Interviewer: A tryptophan sits on one helix of this target, a four-helix bundle protein from the Parcubacteria group, with a glycine beside it. The binder is a nanobody, numbered sequentially along its chain.

Target: MRRYSLGVKIDSLFADIIELISMAQFSAKEERPQTLARAITKNDCLKSMLYVLFELKGIEEKHFLELAQKIEEIGRILYGWKNQAGKPFDFTQGKQNRPKSE

Starting nanobody: QVQLQESGGGLVQPGGSLRLSCAASGLTSGYYIYSWYRQAPGKERELVATTNNISGDTQYADSVKGRFTISRDNAKNTVSLQMNSLKPEDTAVYYCNLKDYDYDTETDYWGQGTQVTVSS

This is the structural model for those sequences.
Amino acid sequence: MRRYSLGVKIDSLFADIIELISMAQFSAKEERPQTLARAITKNDCLKSMLYVLFELKGIEEKHFLELAQKIEEIGRILYGWKNQAGKPFDFTQGKQNRPKSE
Amino acid sequence: QVQLQESGGGLVQPGGSLRLSCAASGLTSGYYIYSWYRQAPGKERELVATTNNISGDTQYADSVKGRFTISRDNAKNTVSLQMNSLKPEDTAVYYCNLKDYDYDTETDYWGQGTQVTVSS
Repeated sequence: MRRYSLGVKIDSLFADIIELISMAQFSAKEERPQTLARAITKNDCLKSMLYVLFELKGIEEKHFLELAQKIEEIGRILYGWKNQAGKPFDFTQGKQNRPKSE
Repeated sequence: QVQLQESGGGLVQPGGSLRLSCAASGLTSGYYIYSWYRQAPGKERELVATTNNISGDTQYADSVKGRFTISRDNAKNTVSLQMNSLKPEDTAVYYCNLKDYDYDTETDYWGQGTQVTVSS
């Protein structure tokens, strides 16, 4: 894939992630985890495409590192939100119910 | 290191208002849940209100709904609790809590607490 085609794909993946985040905000709480899982998959794909772009010398190392950091930040946010999405918050015990990590 | 500092507590008459503030320092990027807890003398600590840094959804204990409002300022990493129509039953030490999620890892941070006293 050429640098221009990779750039278009990367832009498309960012737009897809933004759309999925917006959908998650308006989703019923039961459907939020699945919408966020789709966003996580897109973010993982974006990370892979950025590595390919770097290997093809289509991006300088400094800029690559800056984007990789932002993609990792997005990943942490999406994963944290997904794990909390759909959980009932139990005020009677003062704790939020959530599954144990896998 | 993450640190939380509460402010805004004090003595107020019934029906009055107070605004609590919690400033967080040392945060990195991530998913955070901000909560206010309170503990009255001889009672267990209870959750009062919660929000998060991403969706901004809020939840409240039934005892404070309609009187208390949690809000956040992401630019200042500050969460606030506006407390209106205060009652003697609201007398407690109020604590700011932040849950930091790094993938599967949850870390709790607590402030030192601020005293709220509602009395004539």

What are we judging it on?

Designer: Every structure and outcome here is a computational estimate, and none has been measured. Each mutant is compared with the incumbent, the best design so far.

Interviewer: Take Y31R with Y101F. In CDR1, Y31 lies against that tryptophan, the target's W81, plus G80 and Q84. In CDR3, Y101 touches Q84.

Designer: The pair ranks worse. No reliable pose emerges, and I can't separate the two mutations.

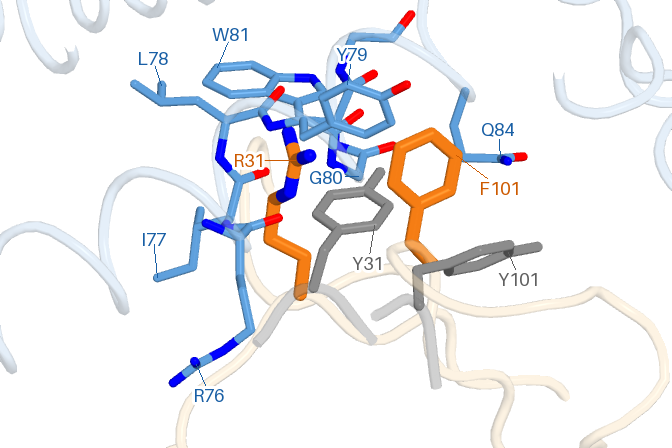
Y31R and Y101F overlaid on the earlier pose near target G80, W81 and Q84, with old side chains gray, new ones orange and target residues blue. Only one of the repeated predictions is pictured each time, with dashes for its possible hydrogen bonds; some don't hold up in repeat predictions, and the text doesn't count them.

Interviewer: What about G30L with D102P? G30 grazes the target's I77, and D102 its R76.

Designer: That comes out far behind in the prediction, with no trustworthy pose. Replacing glycine and introducing proline both restrict a backbone, so either loop may be strained.

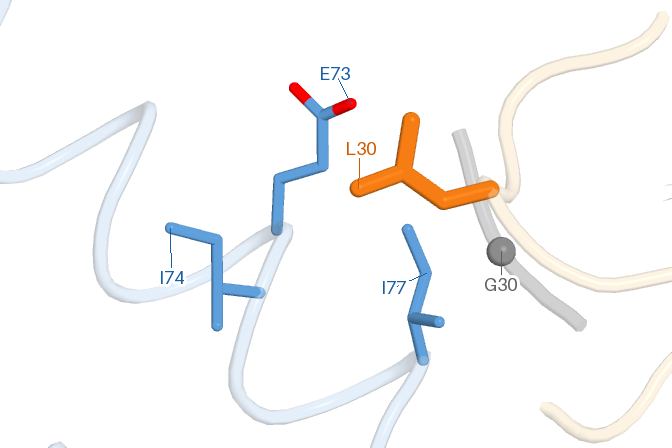
G30L overlaid on the earlier pose near target E73, I74 and I77.

Interviewer: And Y31D alone, replacing the ring over target G80, W81 and Q84?

Designer: It is expected to reduce affinity sharply. The placement is uncertain, but a short, charged side chain seems a poor cover for glycine and tryptophan.

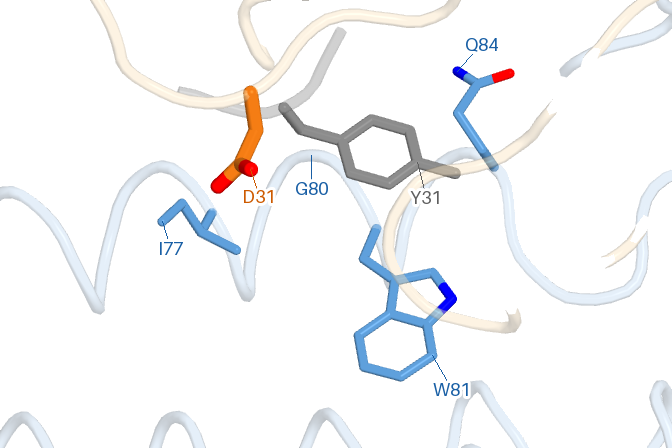
Y31D overlaid on the earlier pose near target G80, W81 and Q84.

Interviewer: S29T changes a CDR1 serine that touches and hydrogen-bonds to the target's E73.

Designer: The ranking is about level, so the serine stays. Threonine contacts E73 and I77 without that bond, perhaps an even trade.

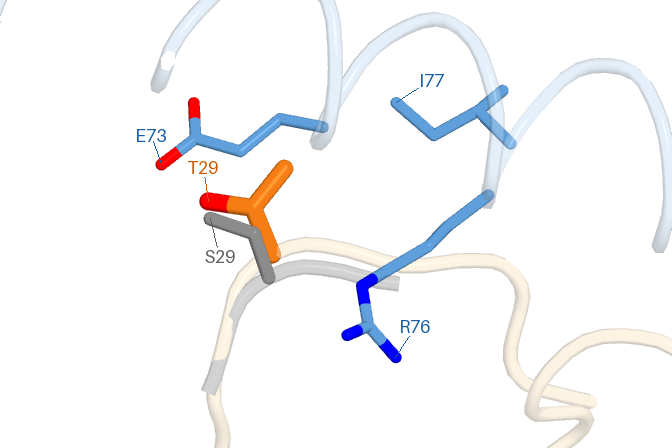
S29T beside target E73, R76 and I77.

Interviewer: I33V trims a CDR1 residue that only brushes target Q84 and Q96.

Designer: This mutant ranks better and becomes the incumbent. The pose shifts and V33 meets the target's F89. Binder Y31 gains a hydrogen bond to Q84, and Y101 reaches G80 and N83, while S29 loses its bond to E73 and D104 leaves Y79. The smaller side chain may let the nanobody settle more snugly.

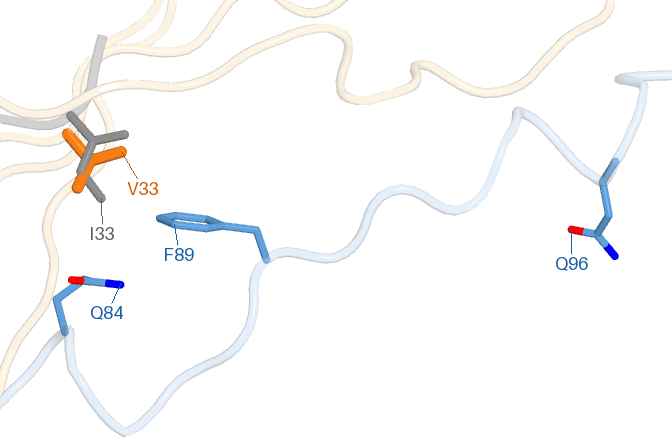
I33V with target Q84, F89 and Q96.

Interviewer: On that background, try G30V and E106Q. G30 skims target I77, and CDR3's E106 now forms a salt bridge with target K87.

Designer: They come out behind in the prediction. V30 rests on R76 and I77, but Q106 hardly reaches K87. Either lost flexibility or lost charge could be responsible.

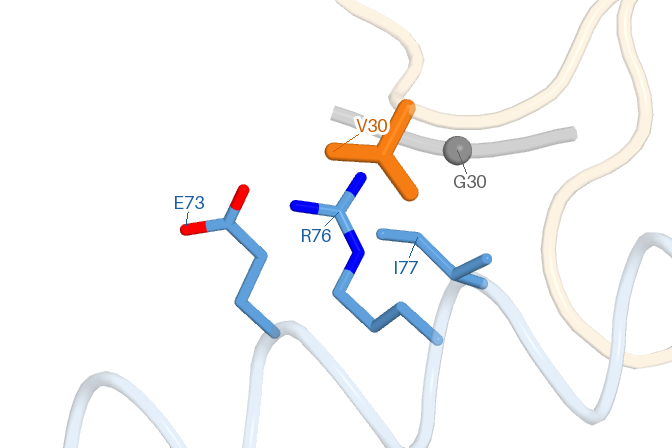
G30V beside target E73, R76 and I77.

Interviewer: Y31K replaces the tyrosine that covers target G80 and W81 and now bonds to Q84.

Designer: It ranks far worse and yields no dependable pose. Since aspartate also fares badly, the patch seems to welcome neither charge.

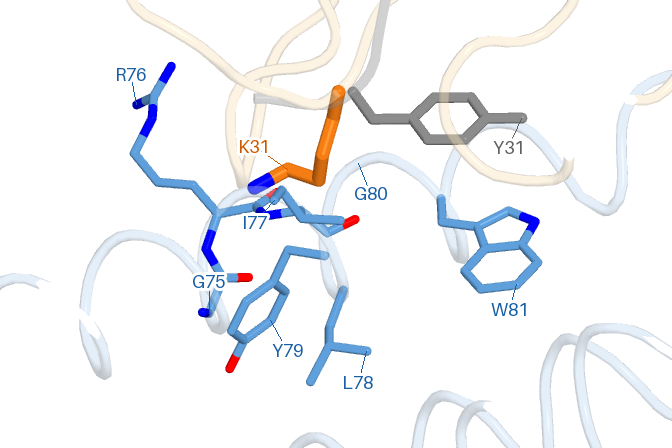
Y31K overlaid on the earlier pose near target I77, G80 and W81.

Interviewer: How about Y103V with E106D? In CDR3, Y103 leans on the target's Y79, and E106 pairs with its K87.

Designer: The prediction hardly moves, and the incumbent stands. V103 only grazes the target's N83, while D106 keeps the salt bridge. That suggests the ring at 103 is dispensable.

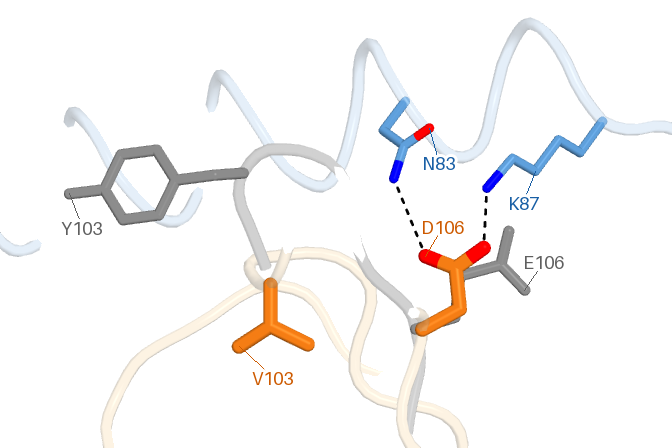
Y103V and E106D near target N83 and K87, with the old binder overlaid on the new pose.

Interviewer: Y31V puts a small hydrophobic group where tyrosine meets target G80, W81 and Q84.

Designer: Predicted affinity falls. In a shifted pose, valine touches I77, G80 and W81, and the backbone of binder S55 bonds to target Q25. Valine misses Q84, though, and probably covers the helix less well.

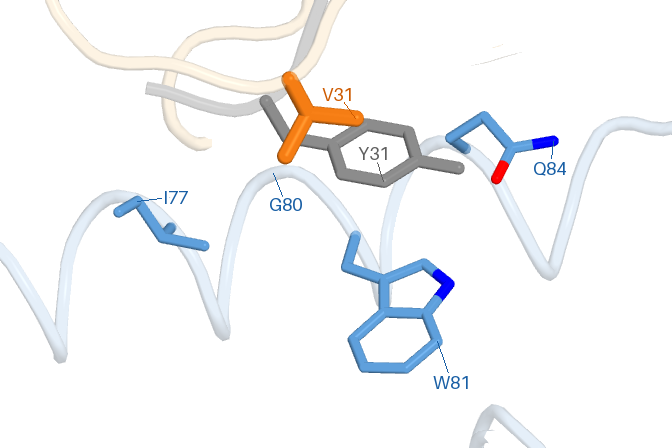
Y31V with target I77, G80, W81 and Q84.

Interviewer: Y101E changes the tyrosine lying across target G80, N83 and Q84.

Designer: The mutant comes out far behind in the prediction. Glutamate touches G80 and hydrogen-bonds to N83, but the pose moves. Binder Y31 loses its bond to Q84, and D102 its salt bridge to R76. One new bond apparently can't replace the ring's broad surface.

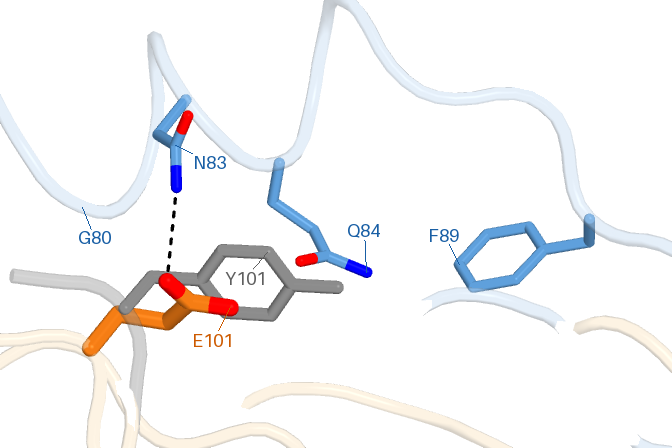
Y101E with target G80, N83, Q84 and F89.

Interviewer: What does S29T do with V33 in place? The serine now bonds through its backbone to target R76.

Designer: Here it is expected to enhance affinity, and it joins the incumbent. Threonine keeps that bond and adds packing on E73 and I77, although binder D102's salt bridge to R76 goes. This time there is no bond to E73 to surrender, which may explain the difference.

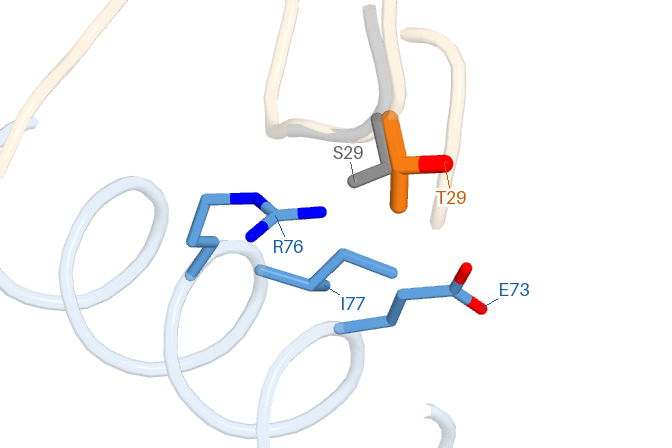
S29T in the V33 background, beside target E73, R76 and I77.

Interviewer: And E106Q by itself, where glutamate both touches target K87 and pairs with its charge?

Designer: It ranks about the same and isn't kept. Glutamine makes only glancing contact, so the bridge seems to contribute little. That casts suspicion on G30V in the earlier pair, though the background differs.

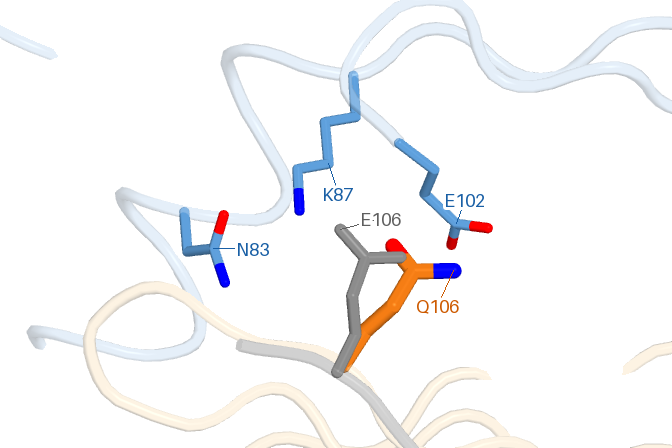
E106Q with target N83, K87 and E102.

Interviewer: Consider D104K with T105S in CDR3. D104 brushes the target's N83, and T105's backbone bonds to it.

Designer: Predicted affinity is essentially unchanged, so neither carries forward. K104 skims N83 and K87, and S105 retains the bond. Neither side chain appears to do much work.

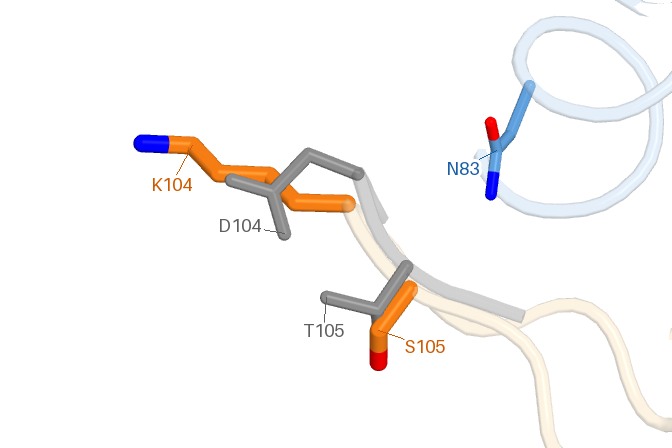
D104K and T105S near target N83.

Interviewer: Y31W with Y103F keeps both positions aromatic. Y31 covers target G80 and W81 and bonds to Q84, while Y103 rests on Y79.

Designer: Together they rank worse. F103 stays on Y79, whereas W31 contacts I77, G80 and W81 but lets go of Q84. I suspect position 31, though this pair doesn't isolate it.

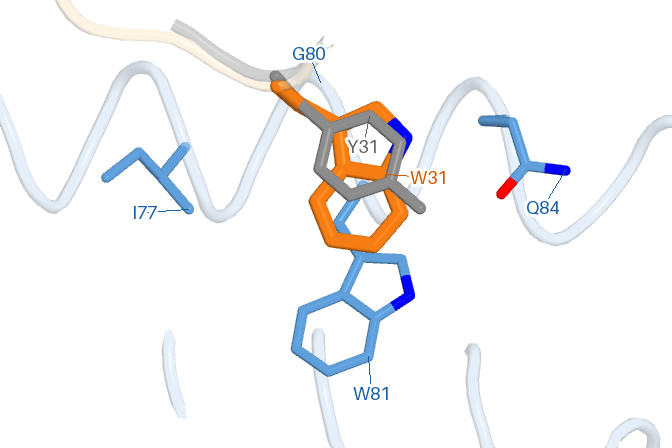
Y31W with target I77, G80, W81 and Q84.

Interviewer: Q59W enlarges a CDR2 residue lying against the target's F89 and F91.

Designer: That is expected to reduce affinity. Tryptophan keeps only F89 and the pose shifts. Binder W110 reaches target P99, but V33 loses F89, A61 loses F91, and E106 loses its packing on K87. The bulk probably displaces neighbours that already fit.

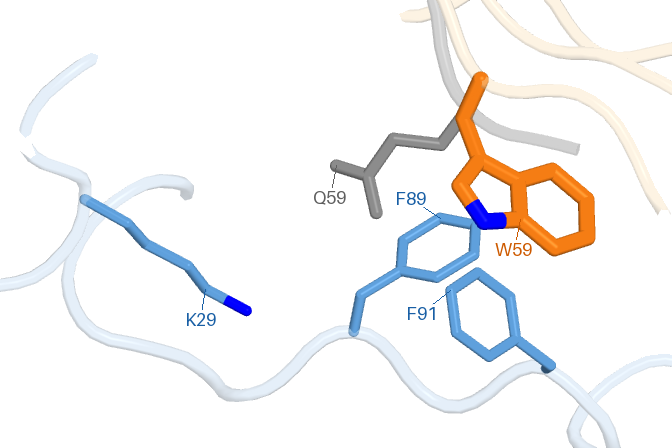
Q59W with target K29, F89 and F91.

Interviewer: What of G30Q with Y101F? G30 lightly touches target I77, and Y101 spans G80, N83 and Q84.

Designer: The prediction puts them behind. F101 keeps those contacts and Q30 meets R76. Binder V33 gains Q84 and Y103 bonds to E72, but backbone bonds vanish from T29 to R76 and from D102 and T105 to N83. Those losses may outweigh the gains, with either mutation the possible cause.

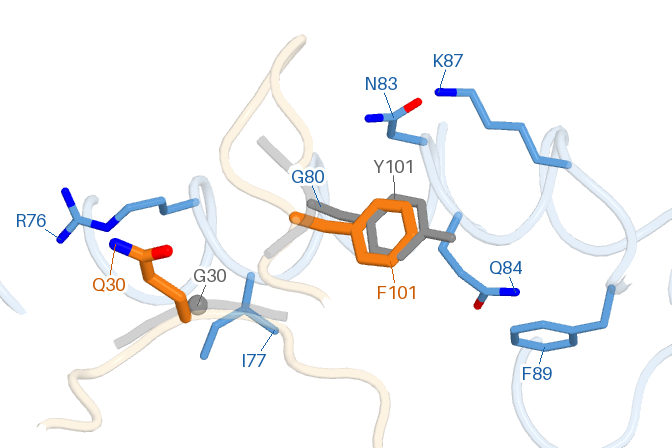
G30Q and Y101F with target R76, I77, G80, N83 and Q84.

Interviewer: Y31L offers leucine in place of the ring that sits on target G80 and W81 and bonds to Q84.

Designer: It ranks far worse. Leucine touches all three but can't make the hydrogen bond. Binder D102 also loses its backbone bond to N83, and E106 its packing on K87. Hydrophobic contact alone seems insufficient, although the contacts don't explain why the drop is steeper than with valine.

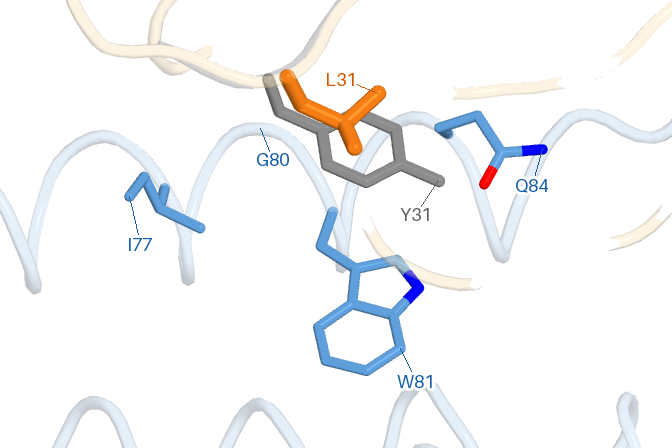
Y31L with target I77, G80, W81 and Q84.

Interviewer: Then S35I with Y103R? S35, in CDR1, has no consistent target contact, and Y103 leans on the target's Y79.

Designer: This pair comes out ahead in the prediction and becomes the incumbent. I35 reaches F89, and R103 still lies on Y79. Binder V33 gains Q84 and K99 gains F89, while E106 loses packing on K87 but keeps its salt bridge. Fuller enclosure of F89 is a plausible reason, but neither mutation is tested alone.

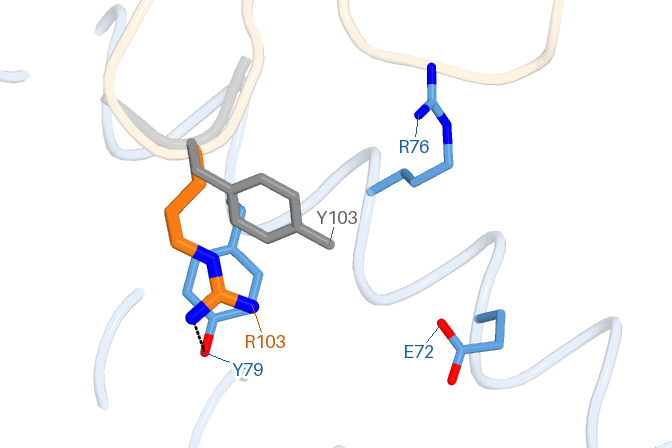
Y103R with target E72, R76 and Y79.

Interviewer: Which design is best overall?

Designer: That one, carrying S29T, I33V, S35I and Y103R. It ranks far better than the start, with a confidently predicted interface.

Final nanobody: QVQLQESGGGLVQPGGSLRLSCAASGLTTGYYVYIWYRQAPGKERELVATTNNISGDTQYADSVKGRFTISRDNAKNTVSLQMNSLKPEDTAVYYCNLKDYDRDTETDYWGQGTQVTVSS

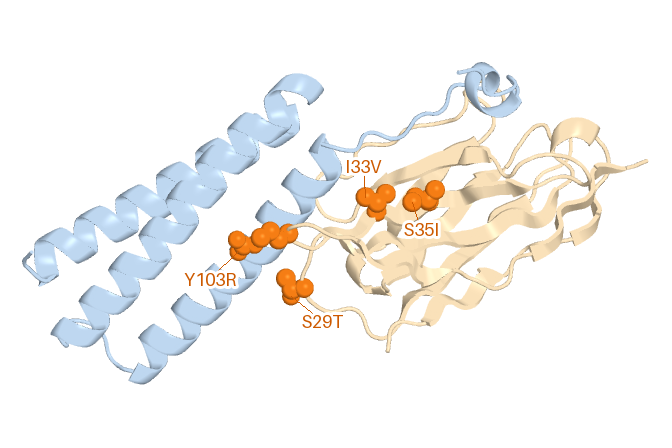
The final complex, with the target pale blue, the binder pale orange and side chains that differ from the start as orange spheres.

Interviewer: So what does this target want from a binder?

Designer: The predictions favor two rings against its helix. Tyrosine at binder position 31 covers G80 and W81 and bonds to Q84, and every mutant replacing it ranks worse. Position 101 seems to need a ring over G80, N83 and Q84. Threonine at 29 suits the target's E73 and I77 in the V33 background.

They also favor compact hydrophobic side chains around the target's F89 and F91, with binder V33, I35, L47 and A61 all making contact. Binder I54 and S55 flank target W81, and D57 pairs with R32, but those positions are untested.

Binder positions 103 to 106 look tolerant, though the backbone bonds from 102 and 105 to target N83 seem worth preserving. The predictions argue against charge at 31, an acid at 101 and tryptophan at 59. Glycine looks safest at 30, although its replacements only appear in paired mutations.